# A minibinder against a Trichophyton cyanovirin-N domain

The surface covered by this binder was mostly polar: a short helix of serine and asparagine, the loops beside it, and a turn between strands rich in serine and threonine. It belonged to a cyanovirin-N domain-containing protein from Trichophyton, and the 91-residue minibinder faced it with its second and third helices. Every structure and binding outcome here was computed, and none was measured.

Target sequence: MSFHQSAQGVRLEDDHVLVAELRNDNGDYVTARLDLNSVLGNFNGNFSWGERDFSNSACNIRLQFDEAINLPILRATLTTSSGDQVARDVNLAERITNKNGCFELQ

Starting binder: SEAEFMLAMVDEMAREAAPEDKPDVAKYQRKYKNFLRALEEGERERAIAIAHNLIHVIKESLSGPMAEKSRRQAQEFLARLEAYLEALKAQ

Structure prediction before any mutation:
Amino acid sequence: MSFHQSAQGVRLEDDHVLVAELRNDNGDYVTARLDLNSVLGNFNGNFSWGERDFSNSACNIRLQFDEAINLPILRATLTTSSGDQVARDVNLAERITNKNGCFELQ
Amino acid sequence: SEAEFMLAMVDEMAREAAPEDKPDVAKYQRKYKNFLRALEEGERERAIAIAHNLIHVIKESLSGPMAEKSRRQAQEFLARLEAYLEALKAQ
């Protein structure tokens, strides 16, 4: 199950650290952190799971948690290797889950 | 080397920046170090993308308010970075 359904206070810190209070198996909310630079890269202007350091060639990085669609969308302007600035987004819920109060990449 | 000189330059900028400029200059410092690391790892295309991104970020900062000393340092660093990137791409 994706993390956003059992999370509170979902936000970014330092442009690349996903932070939330996640519900654990006891029902308690605990602070969890995941450095998105450890799991997400920029492959020539596209977000790429399983790569690293996306924020190194990005700007205007923000997390939008749209209440209407209830999805944690990471948005950024990614720089291509030719120097172009391209607007991209990625749904963090597609690969990140809550496992007992911790972020886990699926 | 030019890379080492530029590293010393951005480190000095970070040390000397006025409080209002410190977040931006810390970003330049971090991105430049990541650029050098990508080069050391042989990740040429990723390094080029980082350098382009850093150039863009510095230009955005220069288009807004900035303390005079930080502005002059950023302009000098930007000019050197642009030249270095062009030399790198010509290889």

In the starting model, binder K31 and N34 on helix 2 and I50 on helix 3 gathered around N56 of the target's short helix. Binder N53 spanned target S57, A58 and T79, while binder E45, H52 and H56 met target S81, G83 and Q85, respectively. Each mutant was made from, and compared with, the best design so far, called the working design. Residues below are the binder's unless marked as the target's.

## Around the target's short helix and serine-rich turn

I50Y was predicted to bind about as well as the working design. Isoleucine had rested against target N56; tyrosine kept that contact, added a hydrogen bond to it and reached target S57. The extra contacts brought no evident benefit, so isoleucine stayed.

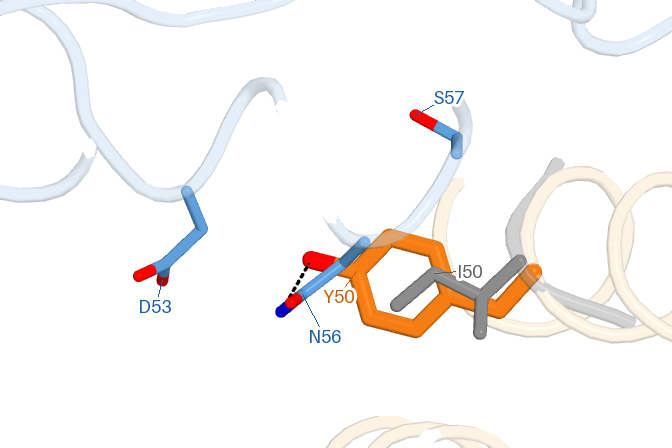
I50Y beside target D53, N56 and S57, with the old side chain gray, the new one orange and target residues blue. Each close-up shows one of several predicted models, with close polar atoms joined by dashes; the description keeps to bonds found in a majority of the models.

For N34E/I50F, computed binding was weaker. Both original residues had touched target N56, with N34 also hydrogen bonding to it, and the mutant could not be placed reliably. The new charge or the rigid ring may have suited that spot poorly, but their effects could not be separated.

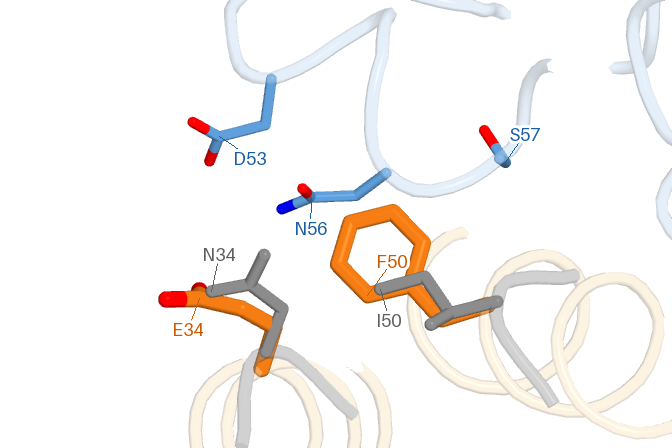
N34E and I50F with target D53, N56 and S57.

E45Q/I48D/A49Y was expected to make a far weaker binder. On helix 3, E45 had hydrogen bonded to target S81, I48 had grazed it, and A49 had sat just within reach of target S57 and T79 to S81. No dependable complex emerged. Tyrosine plausibly overfilled the alanine's space, although the other edits may have contributed.

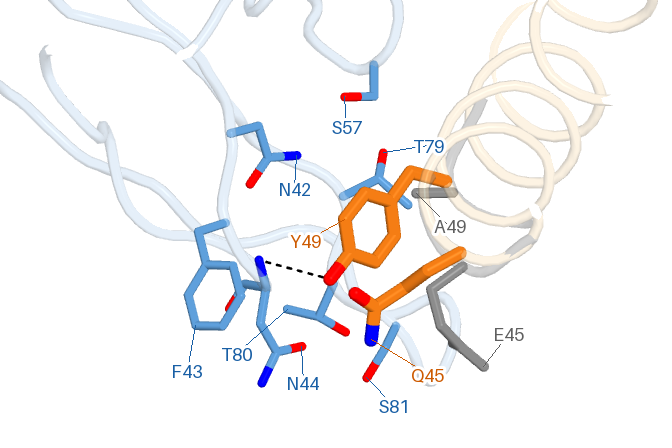
A49Y and E45Q with target N42 to N44, S57 and T79 to S81.

I48L/I50L weakened predicted affinity. The isoleucines had faced target S81 and N56, respectively, and the mutant's placement was uncertain. Leucine is just as large but branches differently, so shape may have mattered at one position or both.

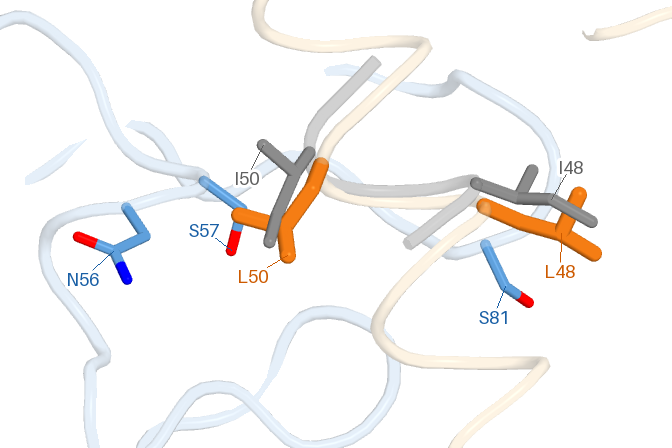
I48L and I50L with target N56, S57 and S81.

For V57P, the prediction was a large loss of affinity. Valine had only brushed target C59, yet the mutant had no trustworthy binding arrangement. Proline lacks the backbone NH needed for helical hydrogen bonding, so a distorted helix 3 was the likely cause.

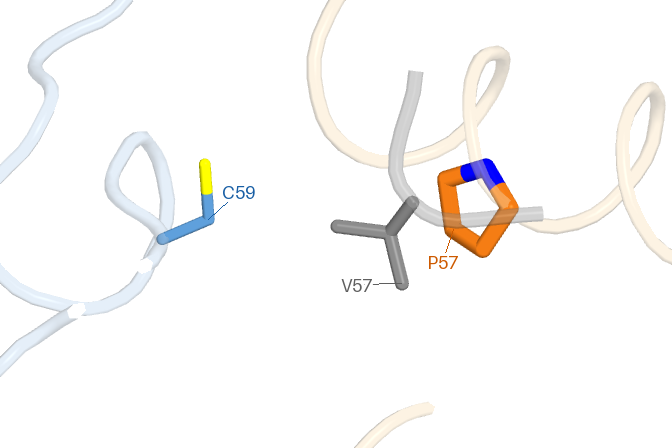
V57P beside target C59.

K31Y/I48G was modelled as worse than the working design. It removed a lysine that hydrogen bonded to the backbone of target S55 and N56, and put flexible glycine into helix 3 near target S81. With no reliable complex to inspect, either edit could have been responsible.

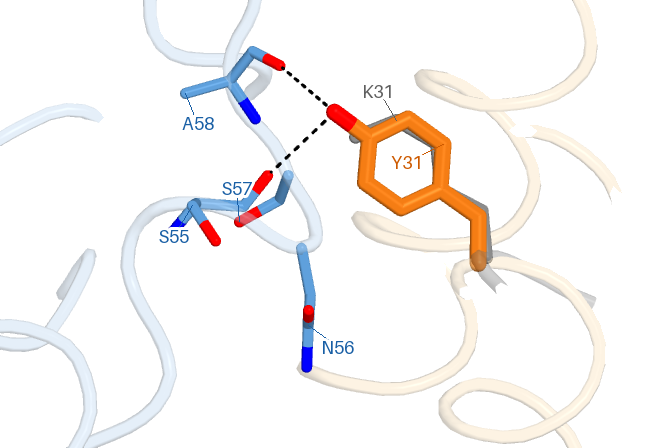
K31Y with target S55, N56, S57 and A58.

K31Y alone also gave weaker computed binding. Its placement was again uncertain, so the glycine was not needed for a loss. A bulky ring probably could not reach the target backbone as the slender, flexible lysine had. The starting binder remained the working design.

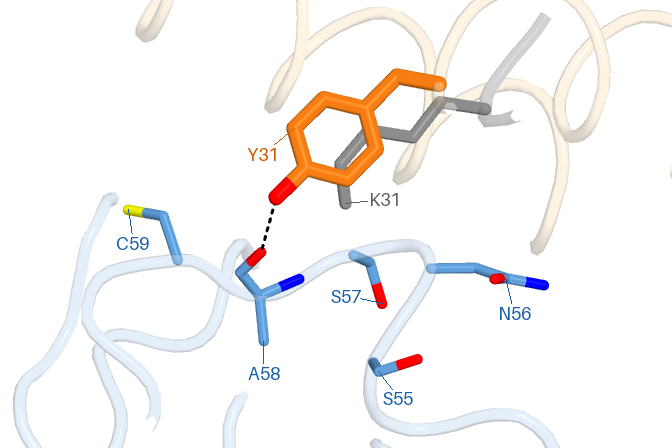
K31Y with target S55 through C59.

N34G was predicted to make the binder far more potent, and it became the working design. Glycine gave up the hydrogen bond to target N56 and scarcely reached that residue, while K31 now settled against it. N53 also lost its hydrogen bond to the backbone of target A58. Glycine usually costs helix stability, but removing the side chain may have let helix 2 seat more comfortably on the target.

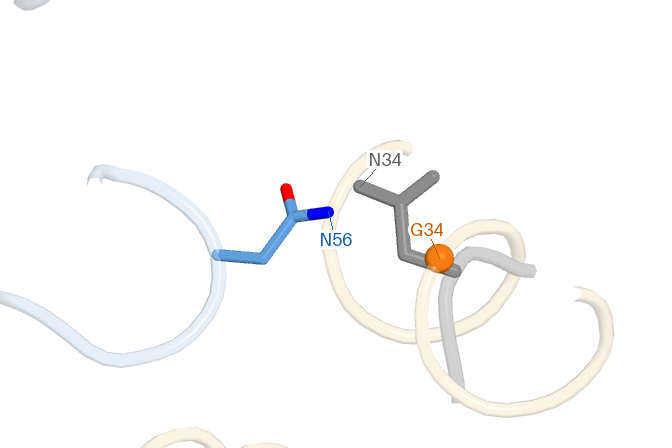
N34G beside target N56.

## The exposed target backbone and its charged flanks

K31T/R46E lowered modelled affinity. In the working design, K31 hydrogen bonded to the backbone of target S55 and A58; the shorter threonine lost those bonds and only skimmed target N56. On helix 3, R46 had lightly touched target R52, whereas glutamate sat near the like charge of target D53. N53 also traded its bond to target T79 for bonds to the backbone of target N56 and A58. Lost reach and repulsion were both plausible causes.

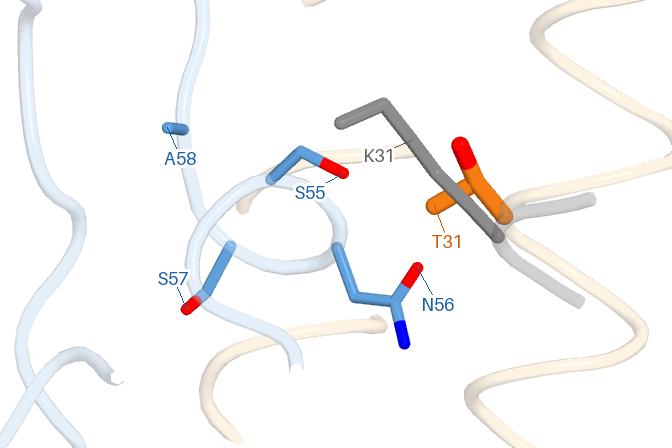
K31T with target S55, N56, S57 and A58.

For E43V, the prediction was essentially no change in affinity. Neither residue made a lasting target contact from the loop between helices 2 and 3, which probably explained the indifference. Glutamate stayed.

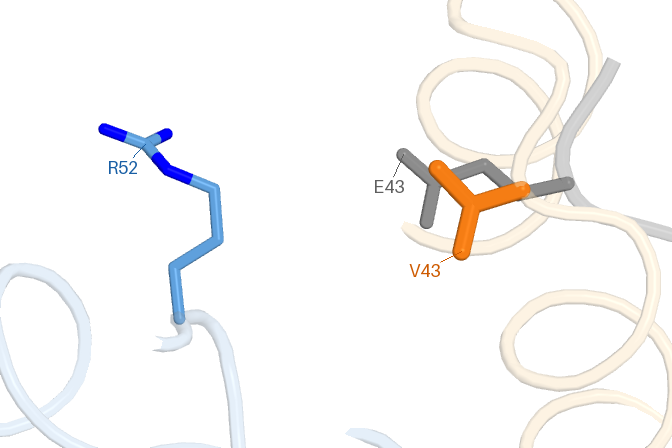
E43V with target R52.

K31R/I48F/A49I fell below the working design in predicted binding. Arginine preserved the lysine's contacts, I49 pressed against target T79, T80 and S81, and R30 gained contact with target S55. However, F48 lost the isoleucine's contact with target S81, and E45 lost its hydrogen bond there. Added bulk at 48 or 49 may have disturbed the fit against the turn.

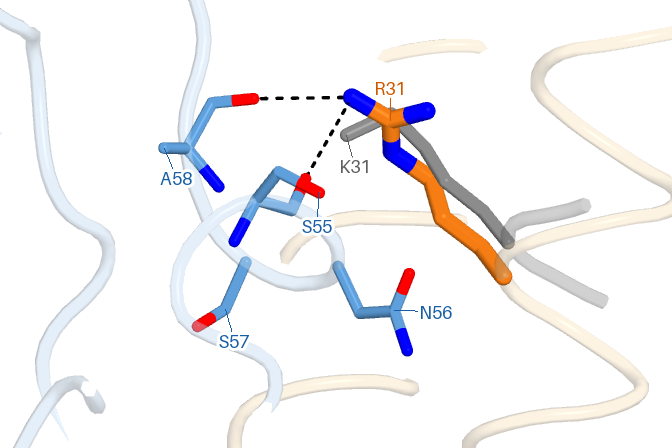
K31R with target S55, N56, S57 and A58.

Computed binding was weaker with K27Y. This helix 2 lysine had formed a salt bridge with target D15. Tyrosine instead hydrogen bonded to the backbone of target A58, and K31 stopped resting against target N56. The neutral bond apparently did not repay those losses.

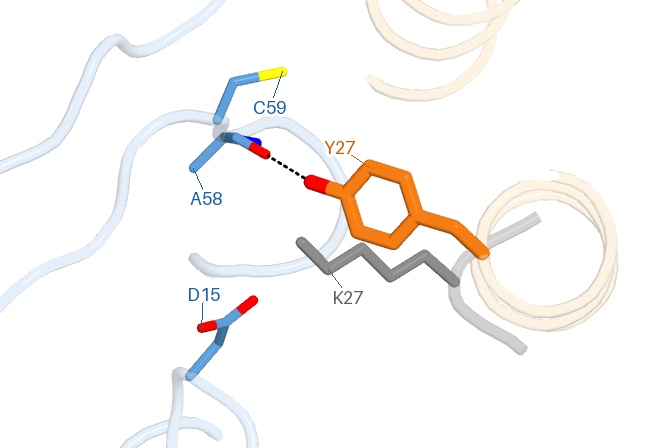
K27Y with target D15, A58 and C59.

E43F/R46L was expected to leave the binder far less potent. E43 had made no persistent contact and R46 only a glancing one with target R52, so the old contacts did not explain the drop. The mutant gave no reliable complex; two hydrophobic replacements may have suited this charged edge poorly.

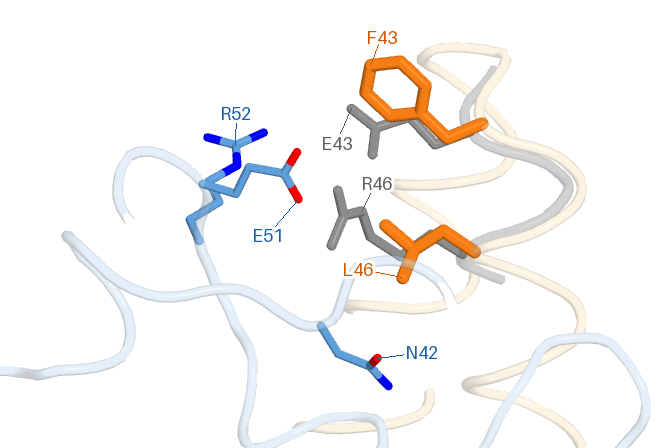
E43F and R46L with target N42, E51 and R52.

K31Q/E41D left predicted affinity about where it was and was not kept. Glutamine retained the backbone bond to target S55 and contact with target N56. It lost the backbone bond to target A58, but N53 gained one. Near the end of helix 2, the shorter aspartate lost E41's salt bridge with target R52, suggesting that this bridge was dispensable or its loss was offset.

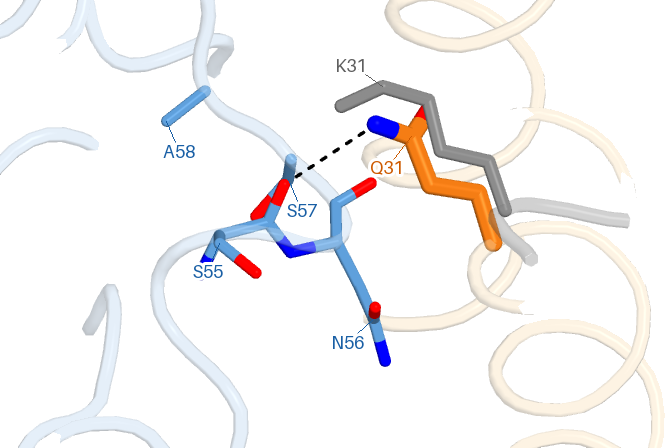
K31Q with target S55, N56, S57 and A58.

## Helix 3 across the target's helix and strands

For K27T/A49D/I50M, a large loss of affinity was predicted. The mutant, which could not be placed with confidence, removed the partner of target D15, put a carboxylate close to target T79 to S81, and changed the residue against target N56. The lost bridge and the cost of burying a charge were both candidate explanations.

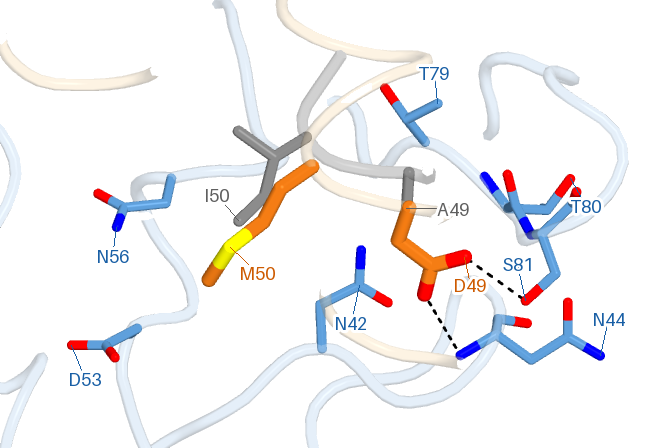
A49D and I50M with target N42, N44, D53, N56 and T79 to S81.

K27S/E43K/I50M was modelled as far worse than the working design. Methionine still lay against target N56, and position 43 still had no stable contact, but serine lost the bridge to target D15. That echoed the other replacements of K27, although the size of this loss could not be assigned to a single edit.

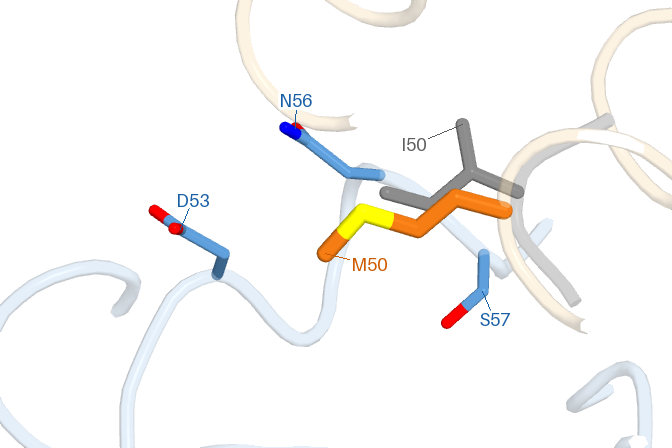
I50M with target D53, N56 and S57.

P23H/H52Y gave tighter computed binding, and both edits entered the working design. H52 had contacted target G83, whereas the larger tyrosine lay along target S81, S82 and G83. N53 also regained its backbone bond to target A58. Small turn residues leave backbone accessible to a flat ring, making tyrosine the likelier contributor, since position 23 on helix 2 had no consistent contact before or after. Neither edit was tested alone.

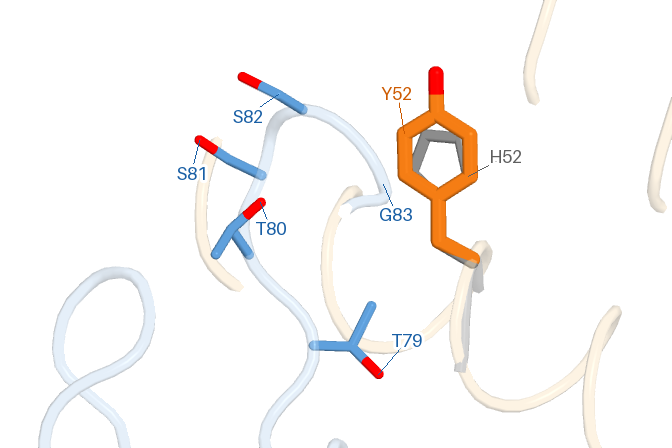
H52Y with target T79 through G83.

R46M/I48L/H56F improved predicted affinity and was carried forward. Methionine removed a positive charge that had come to sit near target R52, and leucine maintained contact with target S81. Phenylalanine gave up the histidine's hydrogen bond to target Q85 but lay against both that residue and target C59. Reduced repulsion and broader nonpolar contact could each have helped, though their shares were unresolved.

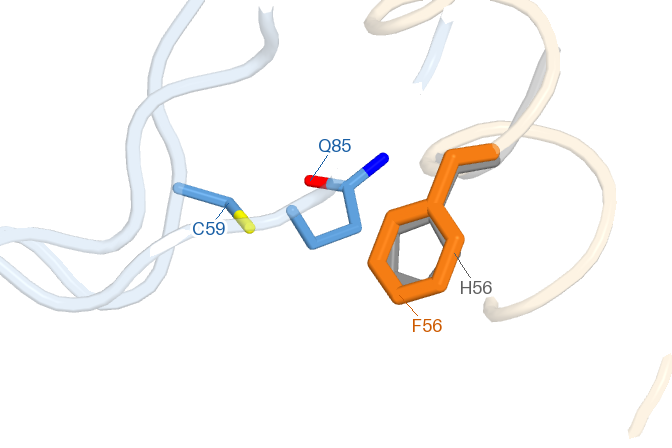
H56F with target C59 and Q85.

## The whole interface

The best design carried P23H/N34G/R46M/I48L/H52Y/H56F and was predicted to bind far better than the start.

Final binder: SEAEFMLAMVDEMAREAAPEDKHDVAKYQRKYKGFLRALEEGEREMALAIAYNLIFVIKESLSGPMAEKSRRQAQEFLARLEAYLEALKAQ

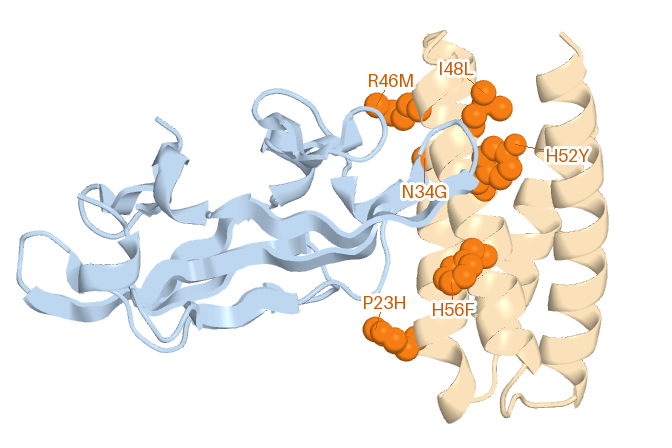
The final complex, with the target pale blue, the binder pale orange and side chains that differ from the start as orange spheres.

On helix 2, the predictions favored long polar side chains: K27 paired with target D15, R30 hydrogen bonded to target S55 and N56, and K31 bonded to the backbone of target S55, N56 and A58. Glutamine at 31 was tolerated in a mutant that also lost the bridge from E41 to target R52. At 34, glycine was strongly preferred to asparagine despite the hydrogen bond it cost.

On helix 3, they favored polar contacts from E45 to target S81 and from N53 to target T79, alongside aliphatic L48 and I50 against target S81 and N56. The best combination also had a small A49, a neutral M46, and aromatic rings at 52 and 56 covering the target's turn and its C59 and Q85.

The predictions argued against proline within helix 3, tyrosine at 31 and replacing K27. Less certainly, because the edits came in groups, they disfavored a short residue at 31, bulk or negative charge at 49, an acid at 46, and phenylalanine at 43 together with leucine at 46. Even on this polar surface, they tended to reward a comfortable fit more than an added hydrogen bond.